Side-chain swaps in a minibinder for an ArsR/SmtB metalloregulator

The target is an ArsR/SmtB family metalloregulatory transcription factor, or possibly one domain of it, from unclassified Opitutaceae.

Target sequence: MTEDSETSLRDAAQLMNVLADPARLRILNLLRAKSELCSCEIGPITGYIPSKISRHLSVLKQAGLLHERRDGTFIHYRLVQSSDPVIERLLGIVDILARTEPCLQQDRALPHSEAIPNILPLSIL

Starting binder: DEEAEKMLEALARFMQRIIRENGYDEDDDDEENAPKKAAIKAAITAIYGLMLLILFYMEEQKKKRNQ

Folding the sequences together gives this model.
Amino acid sequence: MTEDSETSLRDAAQLMNVLADPARLRILNLLRAKSELCSCEIGPITGYIPSKISRHLSVLKQAGLLHERRDGTFIHYRLVQSSDPVIERLLGIVDILARTEPCLQQDRALPHSEAIPNILPLSIL
Amino acid sequence: DEEAEKMLEALARFMQRIIRENGYDEDDDDEENAPKKAAIKAAITAIYGLMLLILFYMEEQKKKRNQ
């Protein structure tokens, strides 16, 4: 009677394979920090071309990790909310990676309009 | 518990070093690079799995302390 355990373990291994990719980890890092992102916002931050972004988002979506929302011309993505402790911990590892790597923190700080509005505090109007 | 946190941070830094130094690119279809890409993928997956196991271990230790 380990069928459910084997299926759950197989699902976790599949999810780890999906999540264990540098480009997908970088995209996941952005989605962990933002509530929602358009694919057009990911390109400028990462330097990835649109086809690379689209492919990785498709993989994450097919794995059940993303919700899509259409907003006219643009498609917006967010991470699913799950109470499954395996999924929560798998996604939480991205936060641990960001804590130890300055370049992932830099990605989180540069959303859509360079994070320098406070550089002009005395002249901010 | 402190040792587990240090191990998590060490694994996170090691994964980032692998990613940074090898520049894994799924779009690279060069067959000469295929074994390198598979090895990088396997390494990242293994590190991710180890970090997951450590997180479960830490959760179990936390439950024991909370009585």

All structures and binding effects here are computed predictions, so experiments might show something different.

Problem: What does D25→E do in the binder's loop?

Solution: Predicted affinity is essentially unchanged, and the starting design remains the running best. The longer acid trades a salt bridge with target K52 for one with target R26, plausibly an even exchange.

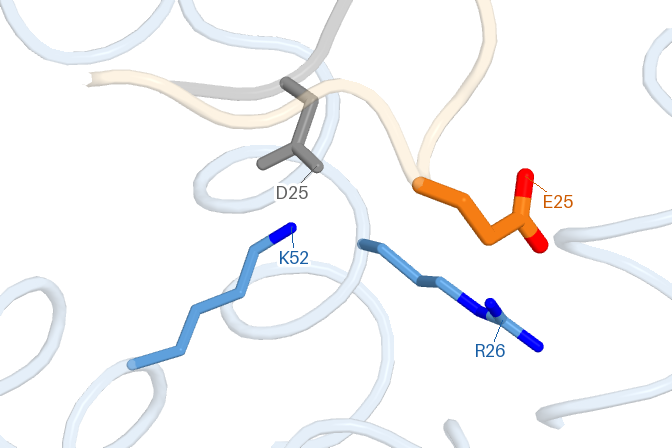
D25→E near target R26 and K52, with the old side chain gray, the new one orange and target residues blue. Each close-up shows one of several predicted models, with close polar atoms joined by dashes; the discussion ignores those that don't recur across predictions.

Problem: How does E9→D/K41→L, one swap in each binder helix, compare?

Solution: Predicted affinity decreases sharply, and no reliable pose emerges. E9 only grazes target R99 and T100, whereas K41 hydrogen-bonds to the backbone of target N17 and A20. Leucine cannot make those bonds, which may matter, though it is not tested alone.

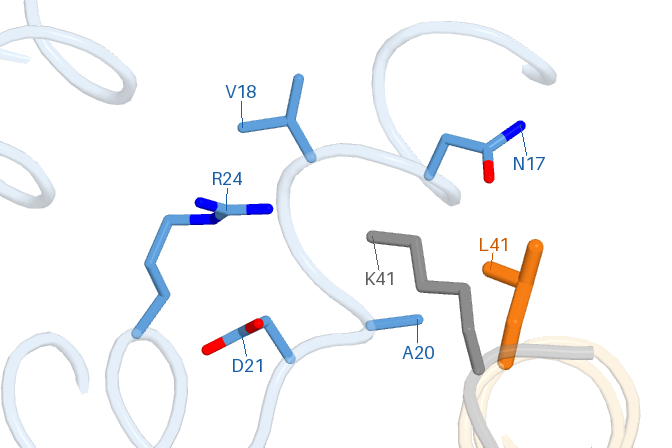
K41→L near target N17, A20 and R24.

Problem: What follows from M51→L/L52→V in the second helix?

Solution: The candidate scores far below the running best, with its placement uncertain. M51 lies against target I93, I96 and L97, and L52 against R89 and L90. Shorter, branched replacements may fit this largely hydrophobic surface poorly, but either swap could be responsible.

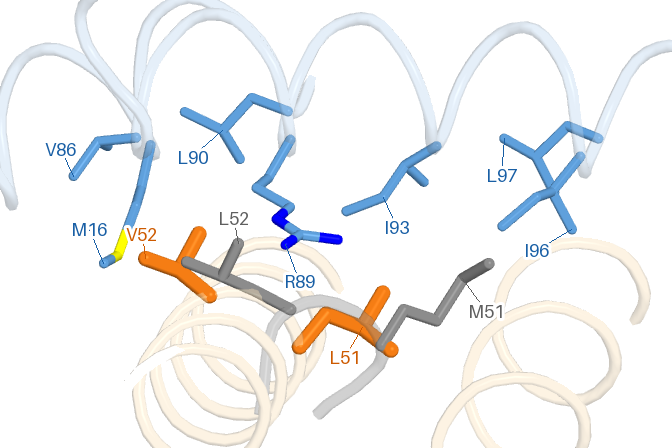
M51→L/L52→V beside target R89, L90, I93, I96 and L97.

Problem: How does the loop respond to D25→Y?

Solution: Predicted affinity decreases. The salt bridge to target K52 disappears, and tyrosine finds no lasting partner. Since glutamate is tolerated here, negative charge seems useful near these basic target residues.

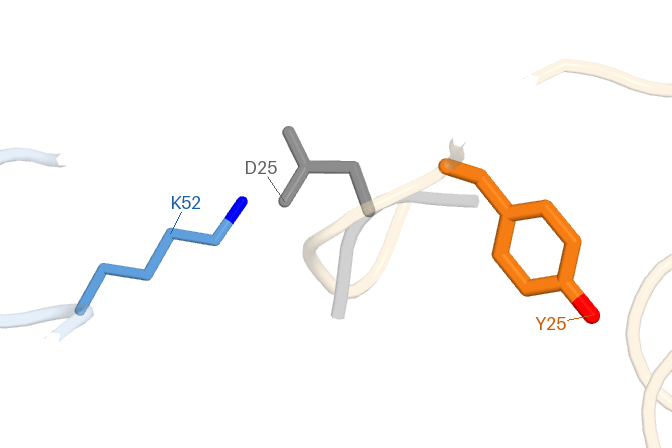
D25→Y near target K52.

Problem: What is the effect of F56→Y in the second helix?

Solution: It scores below the running best and has no dependable pose. F56 rests on target V86 and R89. The added hydroxyl may be crowded or costly to bury there.

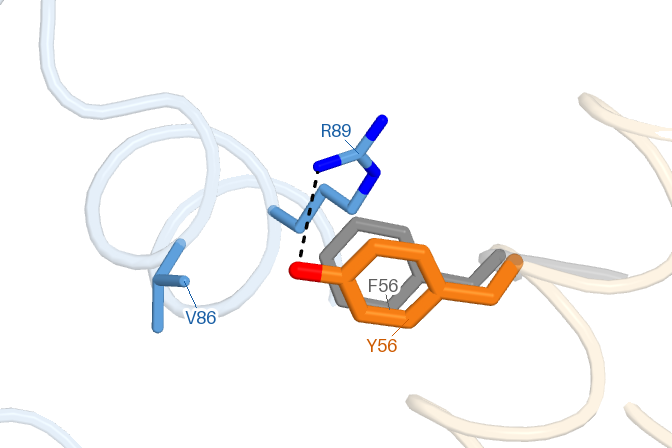
F56→Y beside target V86 and R89.

Problem: How does Y24→F/E59→R, in the loop and second helix, fare?

Solution: Predicted affinity decreases greatly, and the binding arrangement is unresolved. Y24 sits against target P22, and E59 forms a salt bridge with target R89. Arginine facing arginine could repel, although a cost from removing the tyrosine hydroxyl cannot be excluded.

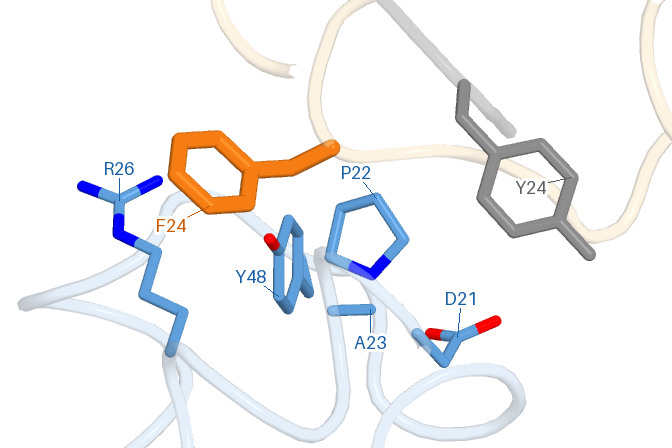
Y24→F near target D21, P22 and A23.

Problem: What happens with L52→F in the second helix?

Solution: The candidate scores about level with the running best and is not kept. Leucine contacts target R89 and L90, while phenylalanine reaches target A12, M16, V86 and R89 in a shifted pose. Binder I44 and Y48 lose contacts, perhaps offsetting the gains.

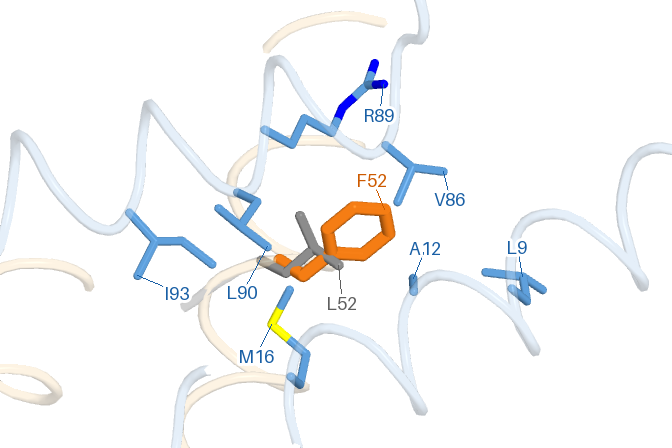
L52→F among target A12, M16, V86, R89 and L90.

Problem: Where does A12→N/E59→R, one swap per helix, stand?

Solution: It scores far below the running best, without a trustworthy pose. Binder A12 nestles against target L97 and T100, where a larger polar group may not fit. Reversing the charge opposite target R89 now features in two steep declines, making it a suspect, though it is never isolated.

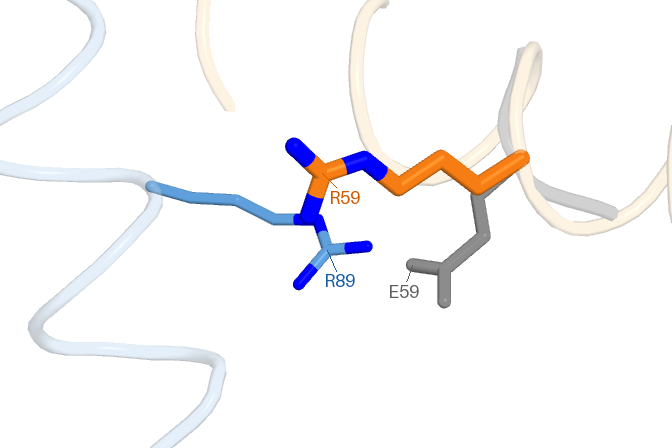
E59→R near target R89.

Problem: What does Q16→M do in the first helix?

Solution: Predicted affinity increases greatly, and this becomes the running best. Glutamine contacts target E101; methionine keeps that contact and adds target L25, L97 and L104. A flexible nonpolar chain probably suits this leucine cluster better than an amide does. In the loop, binder D28 also gains a salt bridge with target R55.

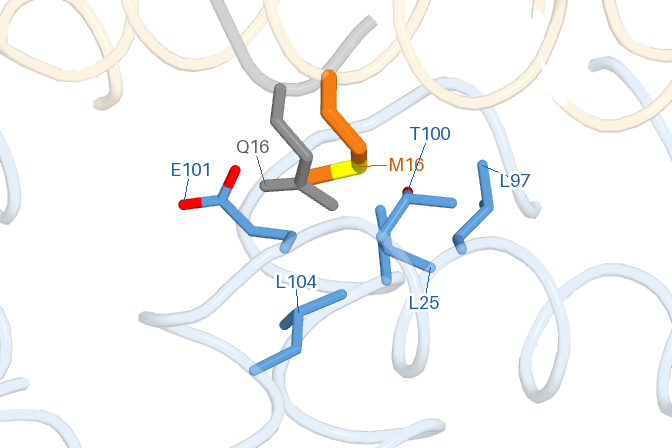
Q16→M among target L25, L97, E101 and L104.

Problem: With binder M16 in place, how does the loop swap D27→E compare?

Solution: Predicted affinity decreases. D27 only brushes target K52, while E27 forms a salt bridge with target R55. Binder D28 loses its own bridge to R55, so the pairing merely changes hands, and the contacts do not clearly explain the decline.

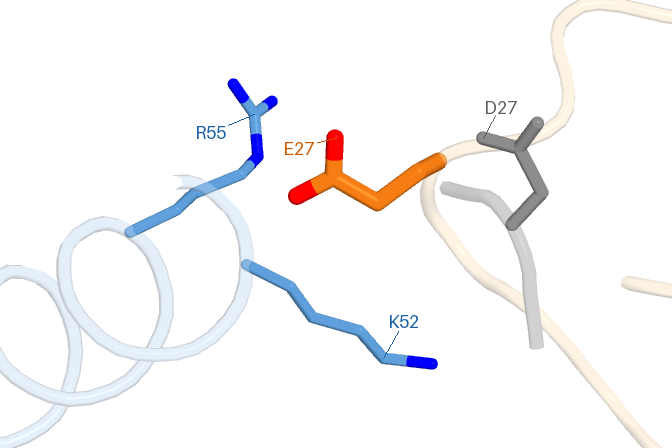
D27→E near target K52 and R55.

Problem: What comes of R13→N/M16→R in the first helix?

Solution: The candidate scores below the running best. N13 loses the contact that R13 makes with target T100. R16 hydrogen-bonds to target T100 and the backbone of I96 and L97, but gives up L25 and L104. The new bonds may not repay the lost hydrophobic packing, though the two swaps cannot be separated.

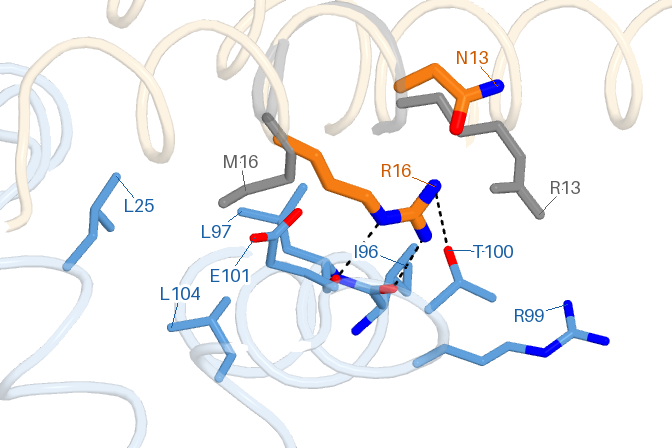
R13→N/M16→R near target L25, L97, T100, E101 and L104.

Problem: How does the first helix take A12→G/R20→T?

Solution: Predicted affinity decreases steeply. Binder A12 lightly touches target I96, L97 and T100, and glycine only skims L97. Threonine loses R20's contact with target E101. Removing a positive charge near that acid could hurt, as could glycine's tendency to loosen a helix.

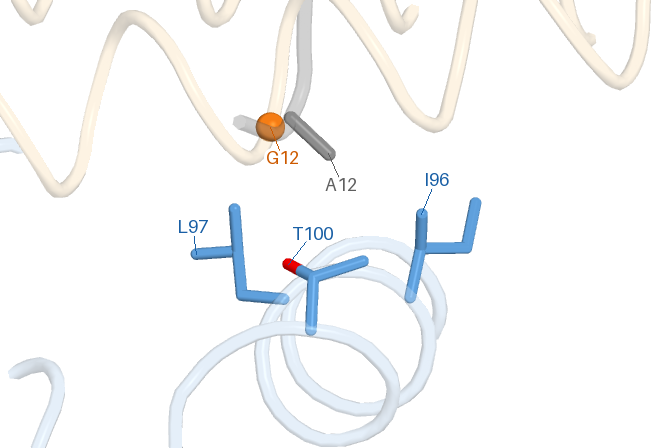
A12→G near target I96, L97 and T100.

Problem: What is the result of E26→P/T45→I, in the loop and second helix?

Solution: Predicted affinity increases, and both swaps enter the running best. E26 has a backbone hydrogen bond to target K52, whereas P26 settles against target D21 and P22. I45 extends threonine's contact with target M16 to N17 and A20. Binder E9 also gains a salt bridge with target R99. Proline may steady the loop while removing an acid near D21, and isoleucine may cover more surface, but their separate contributions are unknown.

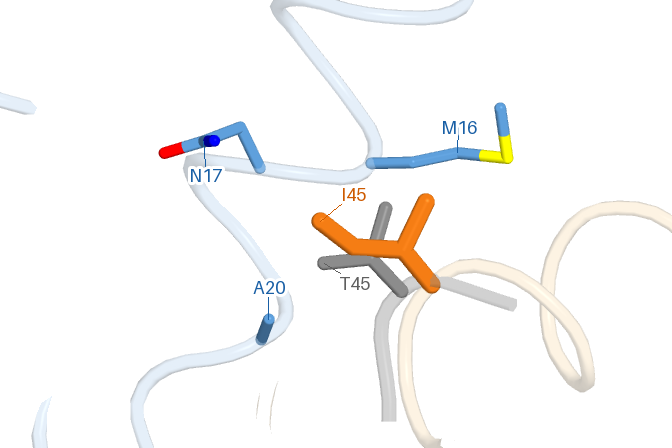
T45→I beside target M16, N17 and A20.

Problem: What does G49→A change in the second helix?

Solution: Predicted affinity holds roughly steady, so the swap is not kept. The added methyl turns a glancing touch on target M16 into packing, apparently too small a gain to matter.

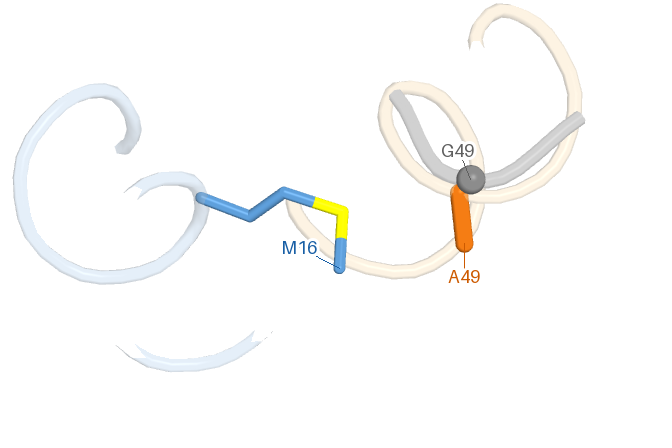
G49→A beside target M16.

Problem: How does Y48→S, in the same helix, fare?

Solution: It scores below the running best. Binder Y48 spans target M16, L19, I93 and L97 and hydrogen-bonds to the L19 backbone. Serine retains only target M16, probably leaving this hydrophobic pocket underfilled.

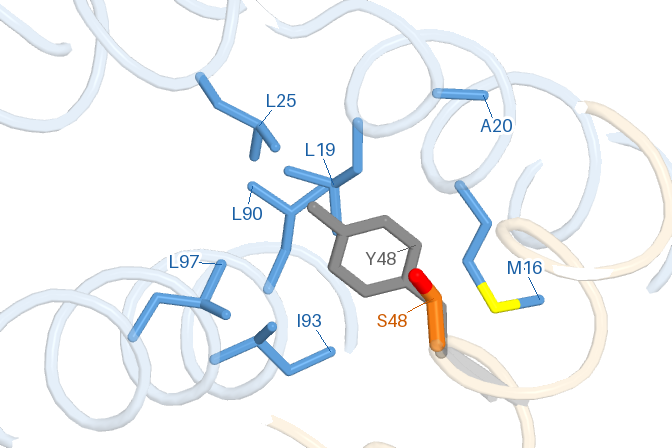
Y48→S among target M16, L19, I93 and L97.

Problem: What does E9→D/G49→A, one swap per helix, do?

Solution: The candidate scores on a par with the running best and is not adopted. D9 preserves the salt bridge to target R99 but loses the T100 contact, and A49 again meets target M16. Tolerance of D9 here suggests that K41→L drove the earlier decline, although the surrounding design differs.

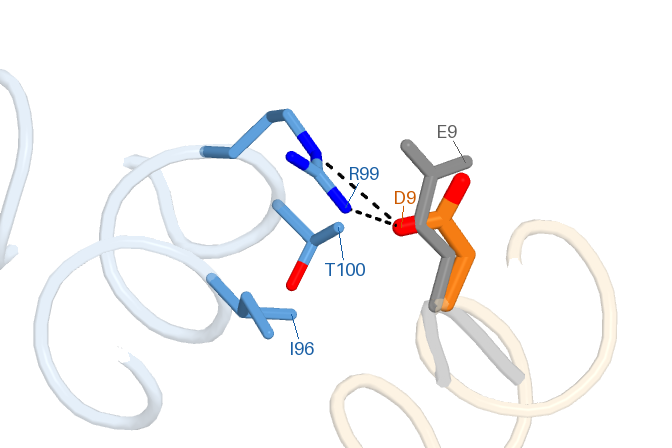
E9→D near target R99 and T100.

The best design overall carries Q16→M/E26→P/T45→I. It scores far above the start, and its predicted interface is confident.

Final binder: DEEAEKMLEALARFMMRIIRENGYDPDDDDEENAPKKAAIKAAIIAIYGLMLLILFYMEEQKKKRNQ

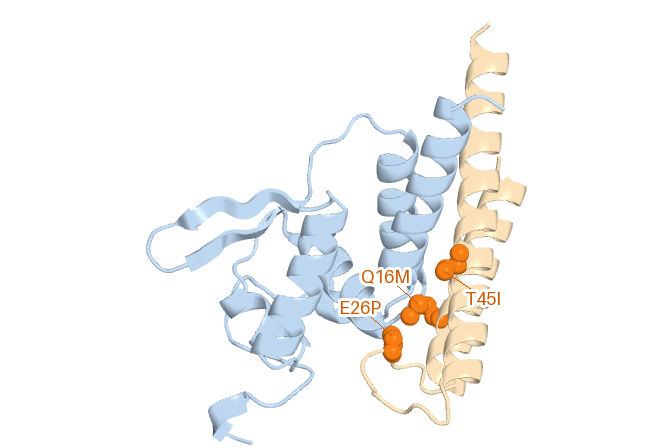
The whole final complex, with the target pale blue, the binder pale orange and side chains that differ from the start as orange spheres.

The predictions favor nonpolar cover over the target's M16, L19, V86, L90, I93, I96 and L97. On the binder, the clearest preferences are methionine at 16, a large side chain such as tyrosine at 48, and phenylalanine over tyrosine at 56. P26 and I45 help as a pair. Combined swaps tentatively support keeping alanine at 12, methionine at 51 and leucine at 52, where phenylalanine is also tolerated.

Around that core, the predictions favor complementary polar groups on the binder: acids at 9 and 59 facing target R99 and R89, an acid at 25 and aspartate at 27 near target K52 and R55, R20 facing target E101, and K41 hydrogen-bonding to target N17. They argue against shrinking binder Y48 or trading the acid at 25 for tyrosine and, less certainly, against arginine at 16 or 59 and leucine at 41.